The target was a bacterial nuclear transport factor 2 family protein.

Target sequence: MITFEVSEIIRTKKAQYCRFVDTKQWDGLSRLILPDAKFIFFGVDGGILHEFDSLQTWIELTAATLDGAHTSHRVSNSELTLLSKGQVAAIWAMEDYLLLRAKDGNPAQTMRGYGHYHEIWKQWDSDWFLAKLELTRTILEFKAAARSN

Starting nanobody, numbered sequentially along the chain: QVQLVESGGGVVQTGDSLMLSCTVSGHTLRNSAVGWFRQTPRKQREFVAAINWRLGSTIYGNSVKGRFTVSRDNAKNMVYLRMNSLKPEDTAVYFCAVARYPTFEILYEELYDYWGQGTQVTVSS

Computed backbone of the complex, before any changes:
Amino acid sequence: MITFEVSEIIRTKKAQYCRFVDTKQWDGLSRLILPDAKFIFFGVDGGILHEFDSLQTWIELTAATLDGAHTSHRVSNSELTLLSKGQVAAIWAMEDYLLLRAKDGNPAQTMRGYGHYHEIWKQWDSDWFLAKLELTRTILEFKAAARSN
Amino acid sequence: QVQLVESGGGVVQTGDSLMLSCTVSGHTLRNSAVGWFRQTPRKQREFVAAINWRLGSTIYGNSVKGRFTVSRDNAKNMVYLRMNSLKPEDTAVYFCAVARYPTFEILYEELYDYWGQGTQVTVSS
């Protein structure tokens, strides 16, 4: 059975994950994640978009991808399950909203997605770290931003 | 003006290999992704492959993974699609395209701002 203390630690760290991505605090984000963490991102059709076998490669792509974009990541409806001593599975409902700025005569664009994070958190030296993250999407919506004057 | 020019299309036999090229001019690719899409008369445009320019990371559509390879030449502002083990189902017009923001969602055509004219690939039985 997962303890209340462990569940609150993991919920706090996932909230920090979302905030650090949205505020582009990549060093803070890296401190939440194991160096050999695995990342898998799926599209709405269930196909794999991206895979990463290390924190470094994932952080570099994420930072490059979001450079100049504004984002909001929200998670809710957490489901935390103890798999074994020092290993917790976490499922989060997630929503993201990305504002991609207008550039080179093209209008601004928004991307809004809904889905779930499927994660493994592992204990190391009395603290908890993200070891695996899969993102599955159920809805993805693209929209041109409002016209400017 | 941004221009994309595909080349290398043609008629080949089942099992053959073919390499397409895309030259991008008028746009700095450093913070961009370049993708390949294909279109047949009966189907919606299908994602084939993409490459993040800065990092060199690649993503492939399920129907081509393991057979196709996308690569880039930074000095020439060119992207290549090497197609191995071609099948009749690969027959299509192939387009290259540029996304100004190389998001994780680069398989979705809505994120691509600039498109080439396309090059025909025909794979005979």

All structures and binding outcomes here were predicted by computation, and none came from an assay.

The first candidate carried p.Thr103Leu in CDR3 and was expected to enhance affinity over the starting design. Threonine had only grazed the target's His50 and Thr65. Leucine lay against both and also reached Phe52, Leu61 and Thr62, probably because its larger, nonpolar side chain better filled the space between strand and helix. The binder shifted, giving up some CDR3 hydrogen bonds while its Arg54 gained a salt bridge to the target's Glu60 and contact with Leu61. This became the template.

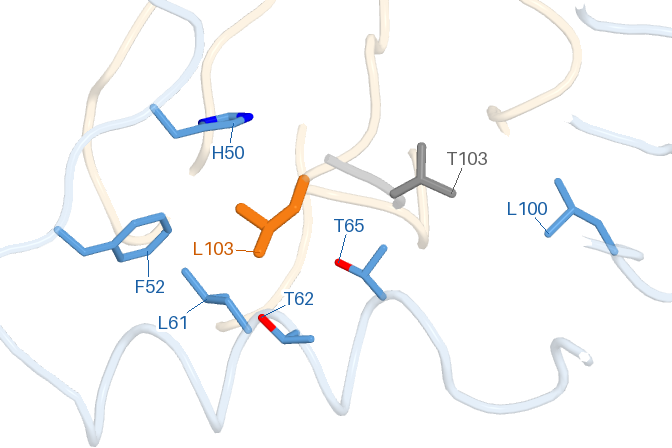
The p.Thr103Leu edit, with the old side chain in gray, the new one in orange and target residues including His50, Phe52, Leu61 and Thr65 in blue. These views use one predicted model apiece and draw its polar contacts as dashes; the text follows the consensus of the predictions, so the two can differ.

With p.Ile59Leu in CDR2, predicted affinity was essentially unchanged. Either isomer rested on the target's Leu49, so that hydrophobic contact seemed indifferent to where the side chain branched. The template kept Ile59.

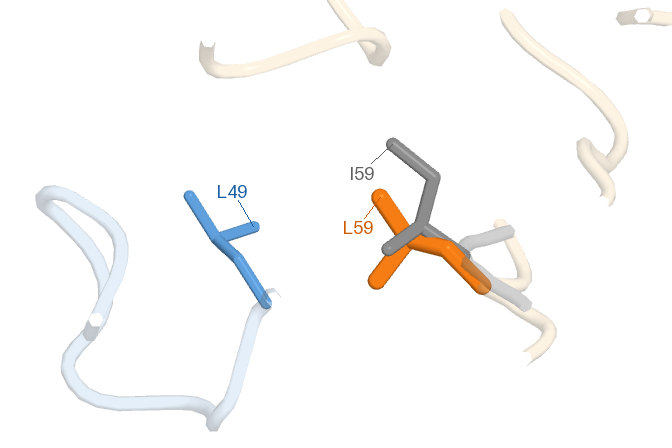
The p.Ile59Leu edit beside the target's Leu49.

Together, p.Asn31Lys, p.Glu110Tyr and p.Asp113Gly were expected to reduce affinity. In CDR1, lysine kept asparagine's contact with the target's Ala64 but lost Leu61. In CDR3, tyrosine preserved the backbone hydrogen bond to the target's Gln109 and the contact with Phe142, but no longer packed against Gln109. Glycine gave up aspartate's salt bridge to the target's Lys103 and only brushed the neighboring loop residues. That lost charge pair was a plausible cost, though the edits could not be separated. None was kept.

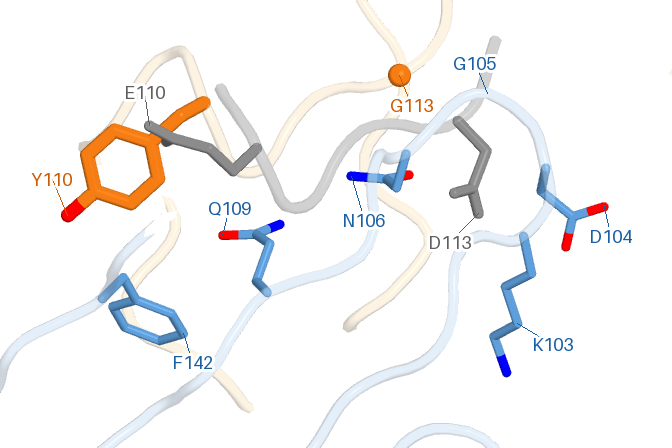
The p.Glu110Tyr and p.Asp113Gly edits with the target's Lys103, Asp104, Asn106, Gln109 and Phe142.

The next candidate combined p.Phe104Tyr, p.Tyr108Phe and p.Glu110Tyr, and was expected to reduce affinity. Phe104 had sat among the target's Thr65, Leu66, Leu98, Leu100 and Met111. Tyrosine brought a hydroxyl into these largely nonpolar surroundings and lost Leu100. Phe108 kept the target's Phe142 but lost Leu140, while Tyr110 left Phe142 for the target's Leu100, Arg101 and Lys103, making new hydrogen bonds there. The binder moved and its Arg54 salt bridge broke, so the new contacts apparently did not repay the losses. The template stayed as it was.

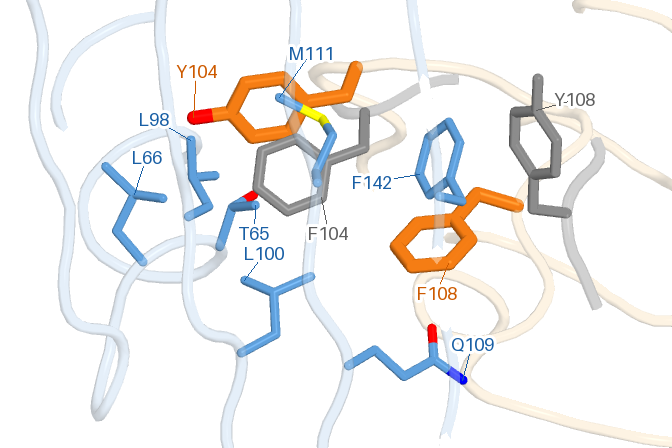
The p.Phe104Tyr and p.Tyr108Phe edits with the target's Leu66, Leu98, Leu100, Met111 and Phe142.

A candidate with p.Thr28Asp, p.Pro102Phe and p.Leu107Asn was expected to enhance affinity. Binder positions 28, in CDR1, and 107, in CDR3, had no stable contact with the target before or after. Proline at 102 had touched the target's Thr65 and made a backbone hydrogen bond to His50, whereas phenylalanine spread along the helix over Leu61, Ala64 and Thr65. The binder's Arg100 and Tyr101 also gained hydrogen bonds to the backbone of the target's Arg101. The ring was the likeliest contributor, although this candidate alone could not establish that. All three edits entered the template.

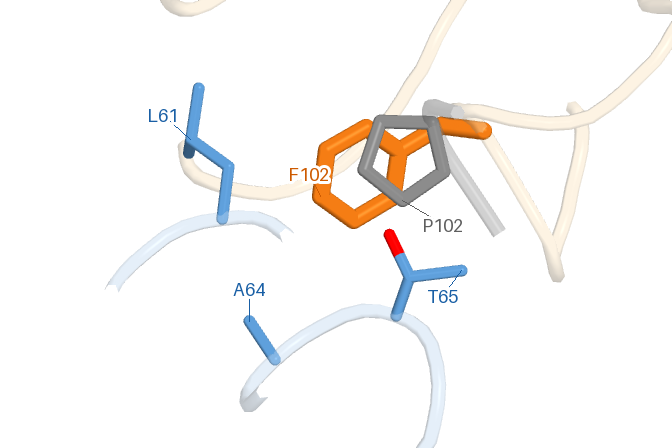
The p.Pro102Phe edit with the target's Leu61, Ala64 and Thr65.

For p.Leu103Phe, the expectation was a large reduction in affinity. Phenylalanine kept the backbone hydrogen bond to the target's His50 and the contact with Thr65, but lost leucine's packing against His50, Phe52 and Leu61. The binder's Arg54 also let go of the helix. A rigid, flat ring probably could not settle where leucine had fitted, so Leu103 stayed.

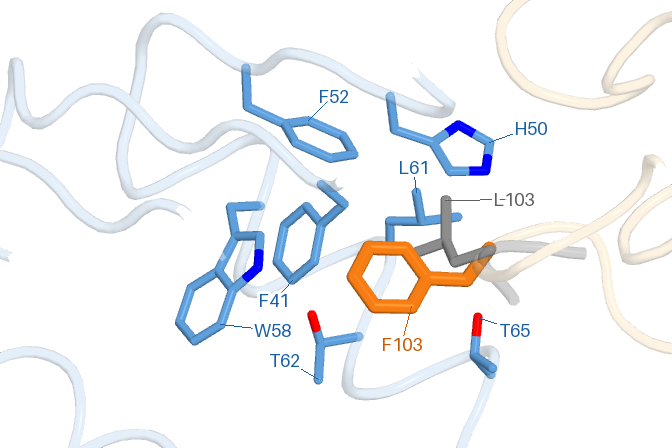
The p.Leu103Phe edit amid the target's His50, Phe52, Leu61, Thr62 and Thr65.

The combination of p.Phe102Leu, p.Leu103Gly and p.Asn107Leu was expected to reduce affinity sharply. Leu102 reached only the target's Thr65, losing Leu61 and Ala64, and Gly103 retained just the backbone hydrogen bond to His50. In the shifted complex, Leu107 found the target's Leu49 and the binder's Glu105 paired with the target's Arg137. Those gains seemed too small to offset stripping hydrophobic bulk from adjacent positions, and the set was dropped.

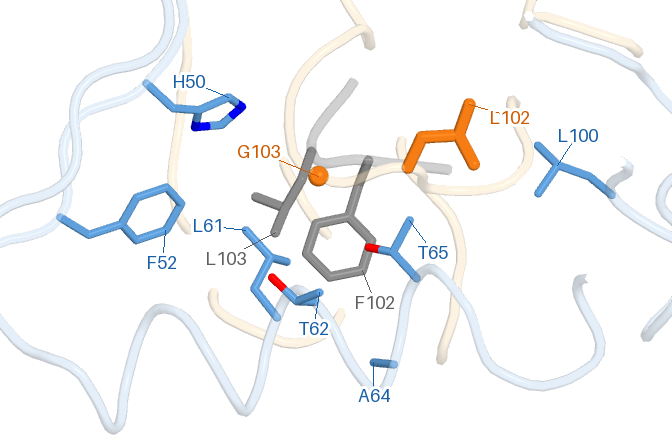
The p.Leu103Gly and p.Phe102Leu edits with the target's His50, Phe52, Leu61, Ala64 and Thr65.

On its own, p.Phe102Thr was expected to reduce affinity. Threonine made a backbone hydrogen bond to the target's His50, while the binder's Leu103 lost its own, and the ring's packing on Leu61, Ala64 and Thr65 disappeared. This single edit supported the idea that covering the helix surface mattered, and Phe102 was retained.

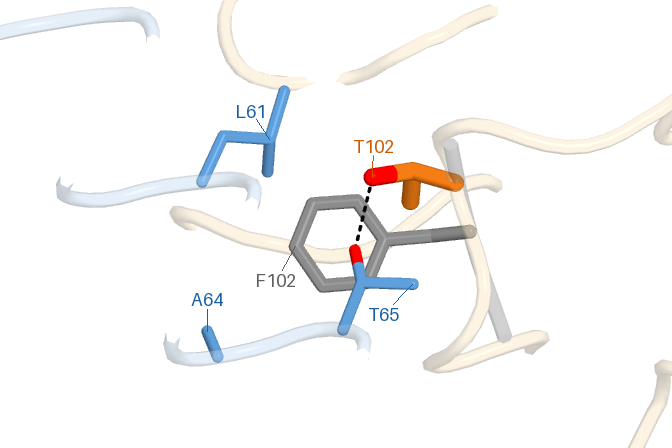
The p.Phe102Thr edit next to the target's Leu61, Ala64 and Thr65.

Restoring the original residue with p.Leu103Thr was expected to reduce affinity. Threonine touched the target's Leu100 instead of His50, Phe52, Leu61 and Thr65, and the repositioned binder lost the salt bridge from its Arg54 to the target's Glu60. Leucine, which appeared to help hold the whole binding arrangement in place, remained in the template.

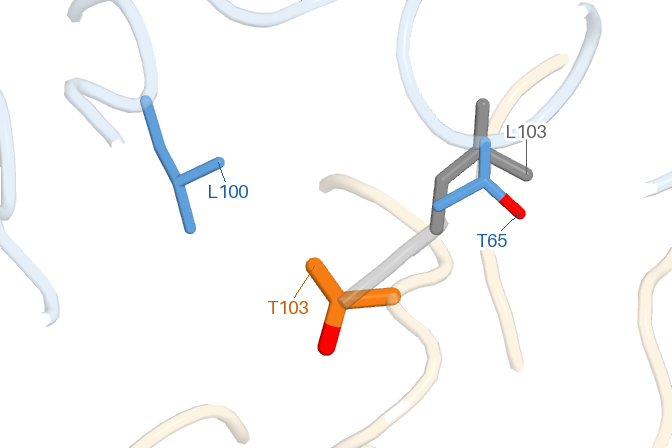
The p.Leu103Thr edit with the target's Thr65 and Leu100, the old binder superimposed on the new pose.

A reduction in affinity was expected from p.Glu105Tyr in CDR3. Glutamate had contacted the target's Gly43, Leu49 and Leu140 and hydrogen-bonded to the backbone of Val44. Tyrosine kept both leucines, added Met111 and hydrogen-bonded to Arg137, but lost Gly43 and Val44. The binder also shifted, separating its Asn31 and Arg54 from the target's helix. The ring may have won local contacts at the expense of the overall fit, and it was not adopted.

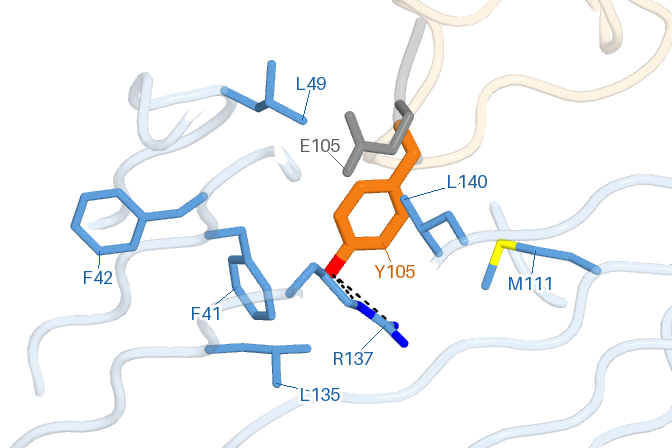
The p.Glu105Tyr edit with the target's Leu49, Met111, Arg137 and Leu140.

The candidate bearing p.Phe104Leu was expected to enhance affinity. Leucine gave up the ring's contacts with the target's Thr65 and Leu66, kept Leu98 and Met111, and added Leu100 and a backbone hydrogen bond to His50. The binder's Phe102 and Leu103 gained backbone hydrogen bonds to the target's Thr65, and its Glu105 traded the bond to Val44 for a salt bridge with Arg137. A smaller but still hydrophobic side chain probably let the whole loop seat better. This became the new template.

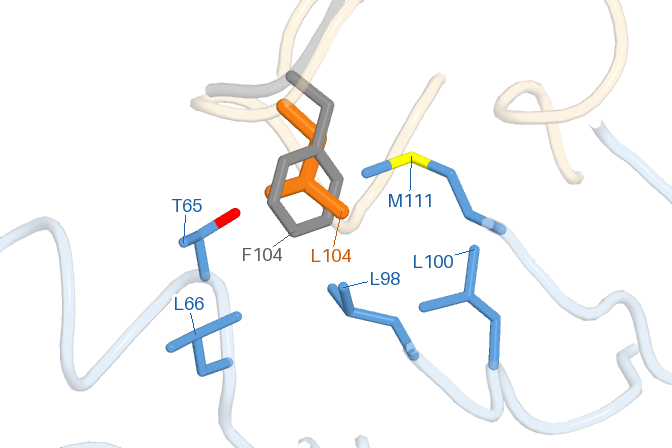
The p.Phe104Leu edit among the target's Thr65, Leu66, Leu98, Leu100 and Met111.

Taken together, p.Leu55Ile, p.Leu104Ala and p.Ile106Ser were expected to reduce affinity greatly. In CDR2, Ile55 kept the target's Leu61 but exchanged Phe52 for Glu60. Ala104 touched Phe41 instead of Leu98, Leu100 and Met111, and Ser106 lost isoleucine's contact with His50. The binder moved, and its Phe102 came away from the target's Ala64 and Thr65. Too little nonpolar bulk in CDR3 was a reasonable explanation, though no single edit could be blamed. All three were discarded.

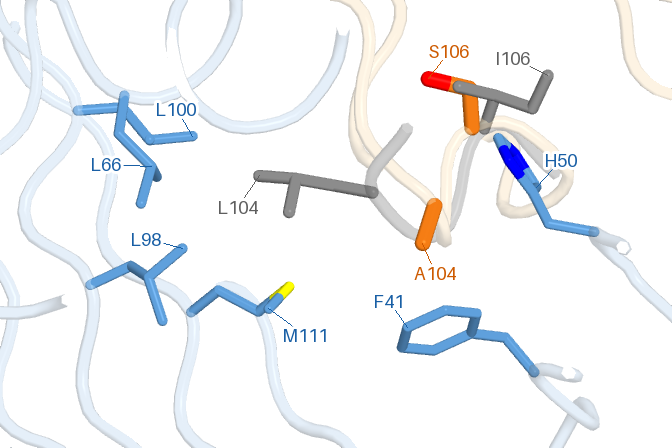
The p.Leu104Ala and p.Ile106Ser edits with the target's Phe41, His50, Leu98, Leu100 and Met111.

A large drop in affinity was expected for p.Leu104Phe, p.Glu105Asn and p.Tyr108Phe combined. Phe104 kept the backbone hydrogen bond to the target's His50 but lost leucine's packing on Leu98, Leu100 and Met111. Neutral Asn105 still touched Leu49 and Leu140 but could not form the salt bridge to Arg137. Phe108 contacted Leu140 and Phe142 just as tyrosine had. The visible losses pointed to positions 104 and 105 without apportioning the damage, and the template was unchanged.

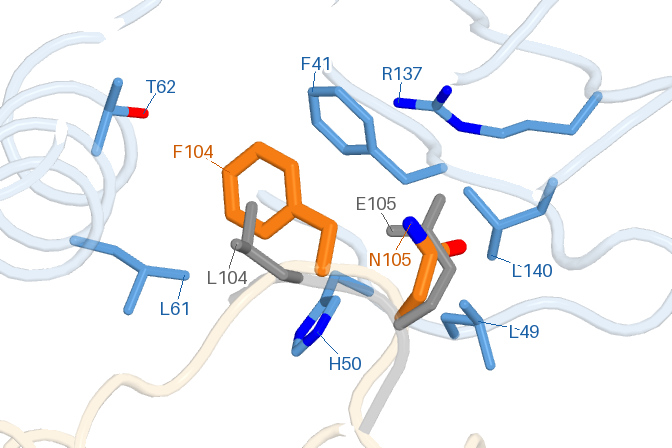
The p.Leu104Phe and p.Glu105Asn edits with the target's Leu49, His50, Arg137 and Leu140.

The single edit p.Asp113Thr was expected to reduce affinity markedly. Aspartate had rested against the target's Lys103, while threonine met Pro107 and Gln109 in a shifted complex. The binder's Tyr101 and Phe102 also lost hydrogen bonds, to the target's Arg101 and Thr65 respectively. An acidic residue near that lysine may have helped position CDR3, consistent with the earlier glycine candidate, so Asp113 stayed.

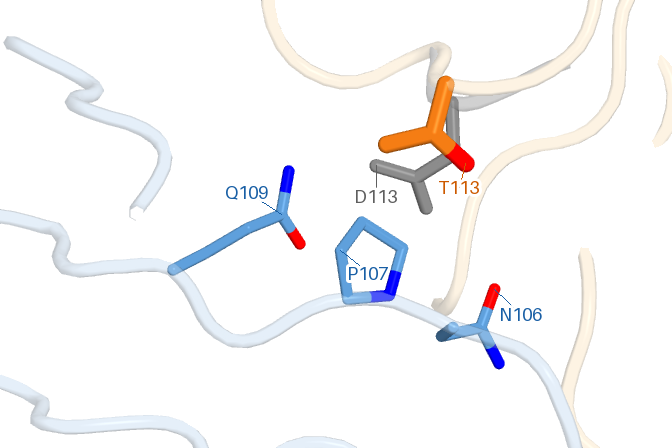
The p.Asp113Thr edit with the target's Asn106, Pro107 and Gln109, the old binder superimposed on the new pose.

With p.Phe102Trp, affinity was expected to fall steeply. Tryptophan kept the target's Leu61 and the backbone hydrogen bond to Thr65 and added His50, but lost the packing on Ala64 and Thr65. As the binder shifted, its Leu55 left the target's Phe52 and its Leu103 lost the bond to His50. The indole was probably too bulky to lie along the helix as the phenyl ring had, and the template kept Phe102.

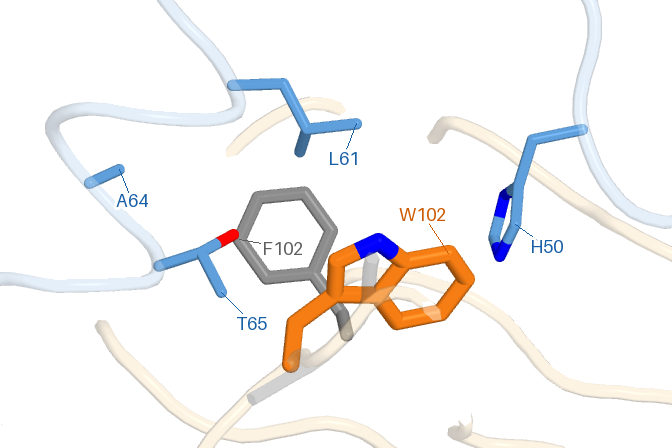
The p.Phe102Trp edit with the target's His50, Leu61, Ala64 and Thr65.

The edit p.Tyr108Arg was expected to reduce affinity substantially. Arginine still touched the target's Leu140 and Phe142, so the local contacts did not explain the result. The binder moved, however, and its Arg54, Leu55 and Phe102 lost contact with the target's Leu61, Phe52 and Ala64 respectively. A flexible, charged side chain may have been a poorer anchor on this hydrophobic patch. Tyr108 was retained.

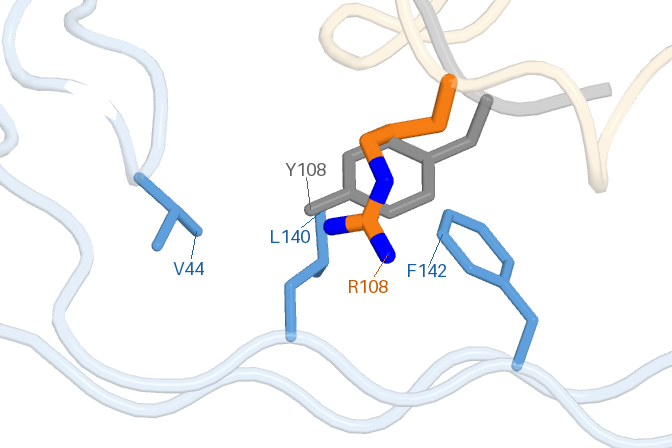
The p.Tyr108Arg edit with the target's Val44, Leu140 and Phe142.

The best design overall was the template carrying p.Thr28Asp, p.Pro102Phe, p.Thr103Leu, p.Phe104Leu and p.Leu107Asn. It was expected to have much higher affinity than the starting nanobody, and its interface was modelled with confidence.

Final sequence: QVQLVESGGGVVQTGDSLMLSCTVSGHDLRNSAVGWFRQTPRKQREFVAAINWRLGSTIYGNSVKGRFTVSRDNAKNMVYLRMNSLKPEDTAVYFCAVARYFLLEINYEELYDYWGQGTQVTVSS

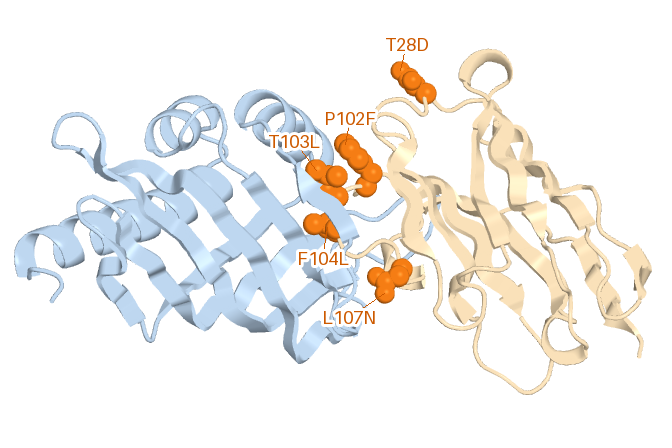
The whole final complex, with the target in pale blue, the binder in pale orange and the side chains that differ from the start as orange spheres.

For this target, the predictions favored a CDR3 with well-sized hydrophobic side chains at binder positions 102 to 104. Phenylalanine at 102 covered the target's Leu61, Ala64 and Thr65. Leucine at 103 fitted between that helix and the target's His50 and Phe52, and leucine at 104 met Leu98, Leu100 and Met111. Backbone hydrogen bonds from this stretch to the target's His50 and Thr65 completed the core.

Around it, the favored design placed acidic binder residues at 105 and 113, near the target's Arg137 and Lys103 respectively, and tyrosine at 108 against Leu140 and Phe142. In CDR2, Arg54 paired with the target's Glu60 and leaned on Leu61, a contact lost in many candidates predicted to be weaker. Binder position 59 accepted isoleucine or leucine.

The predictions argued against tryptophan or threonine at binder position 102, phenylalanine or threonine at 103, an aromatic ring at 104, tyrosine at 105, arginine at 108 and threonine at 113. Glycine at 103 and alanine at 104 also fared badly, though only alongside other edits. Overall, the predictions favored side chains that fitted without displacing their neighbors over those that simply added bulk or local contacts.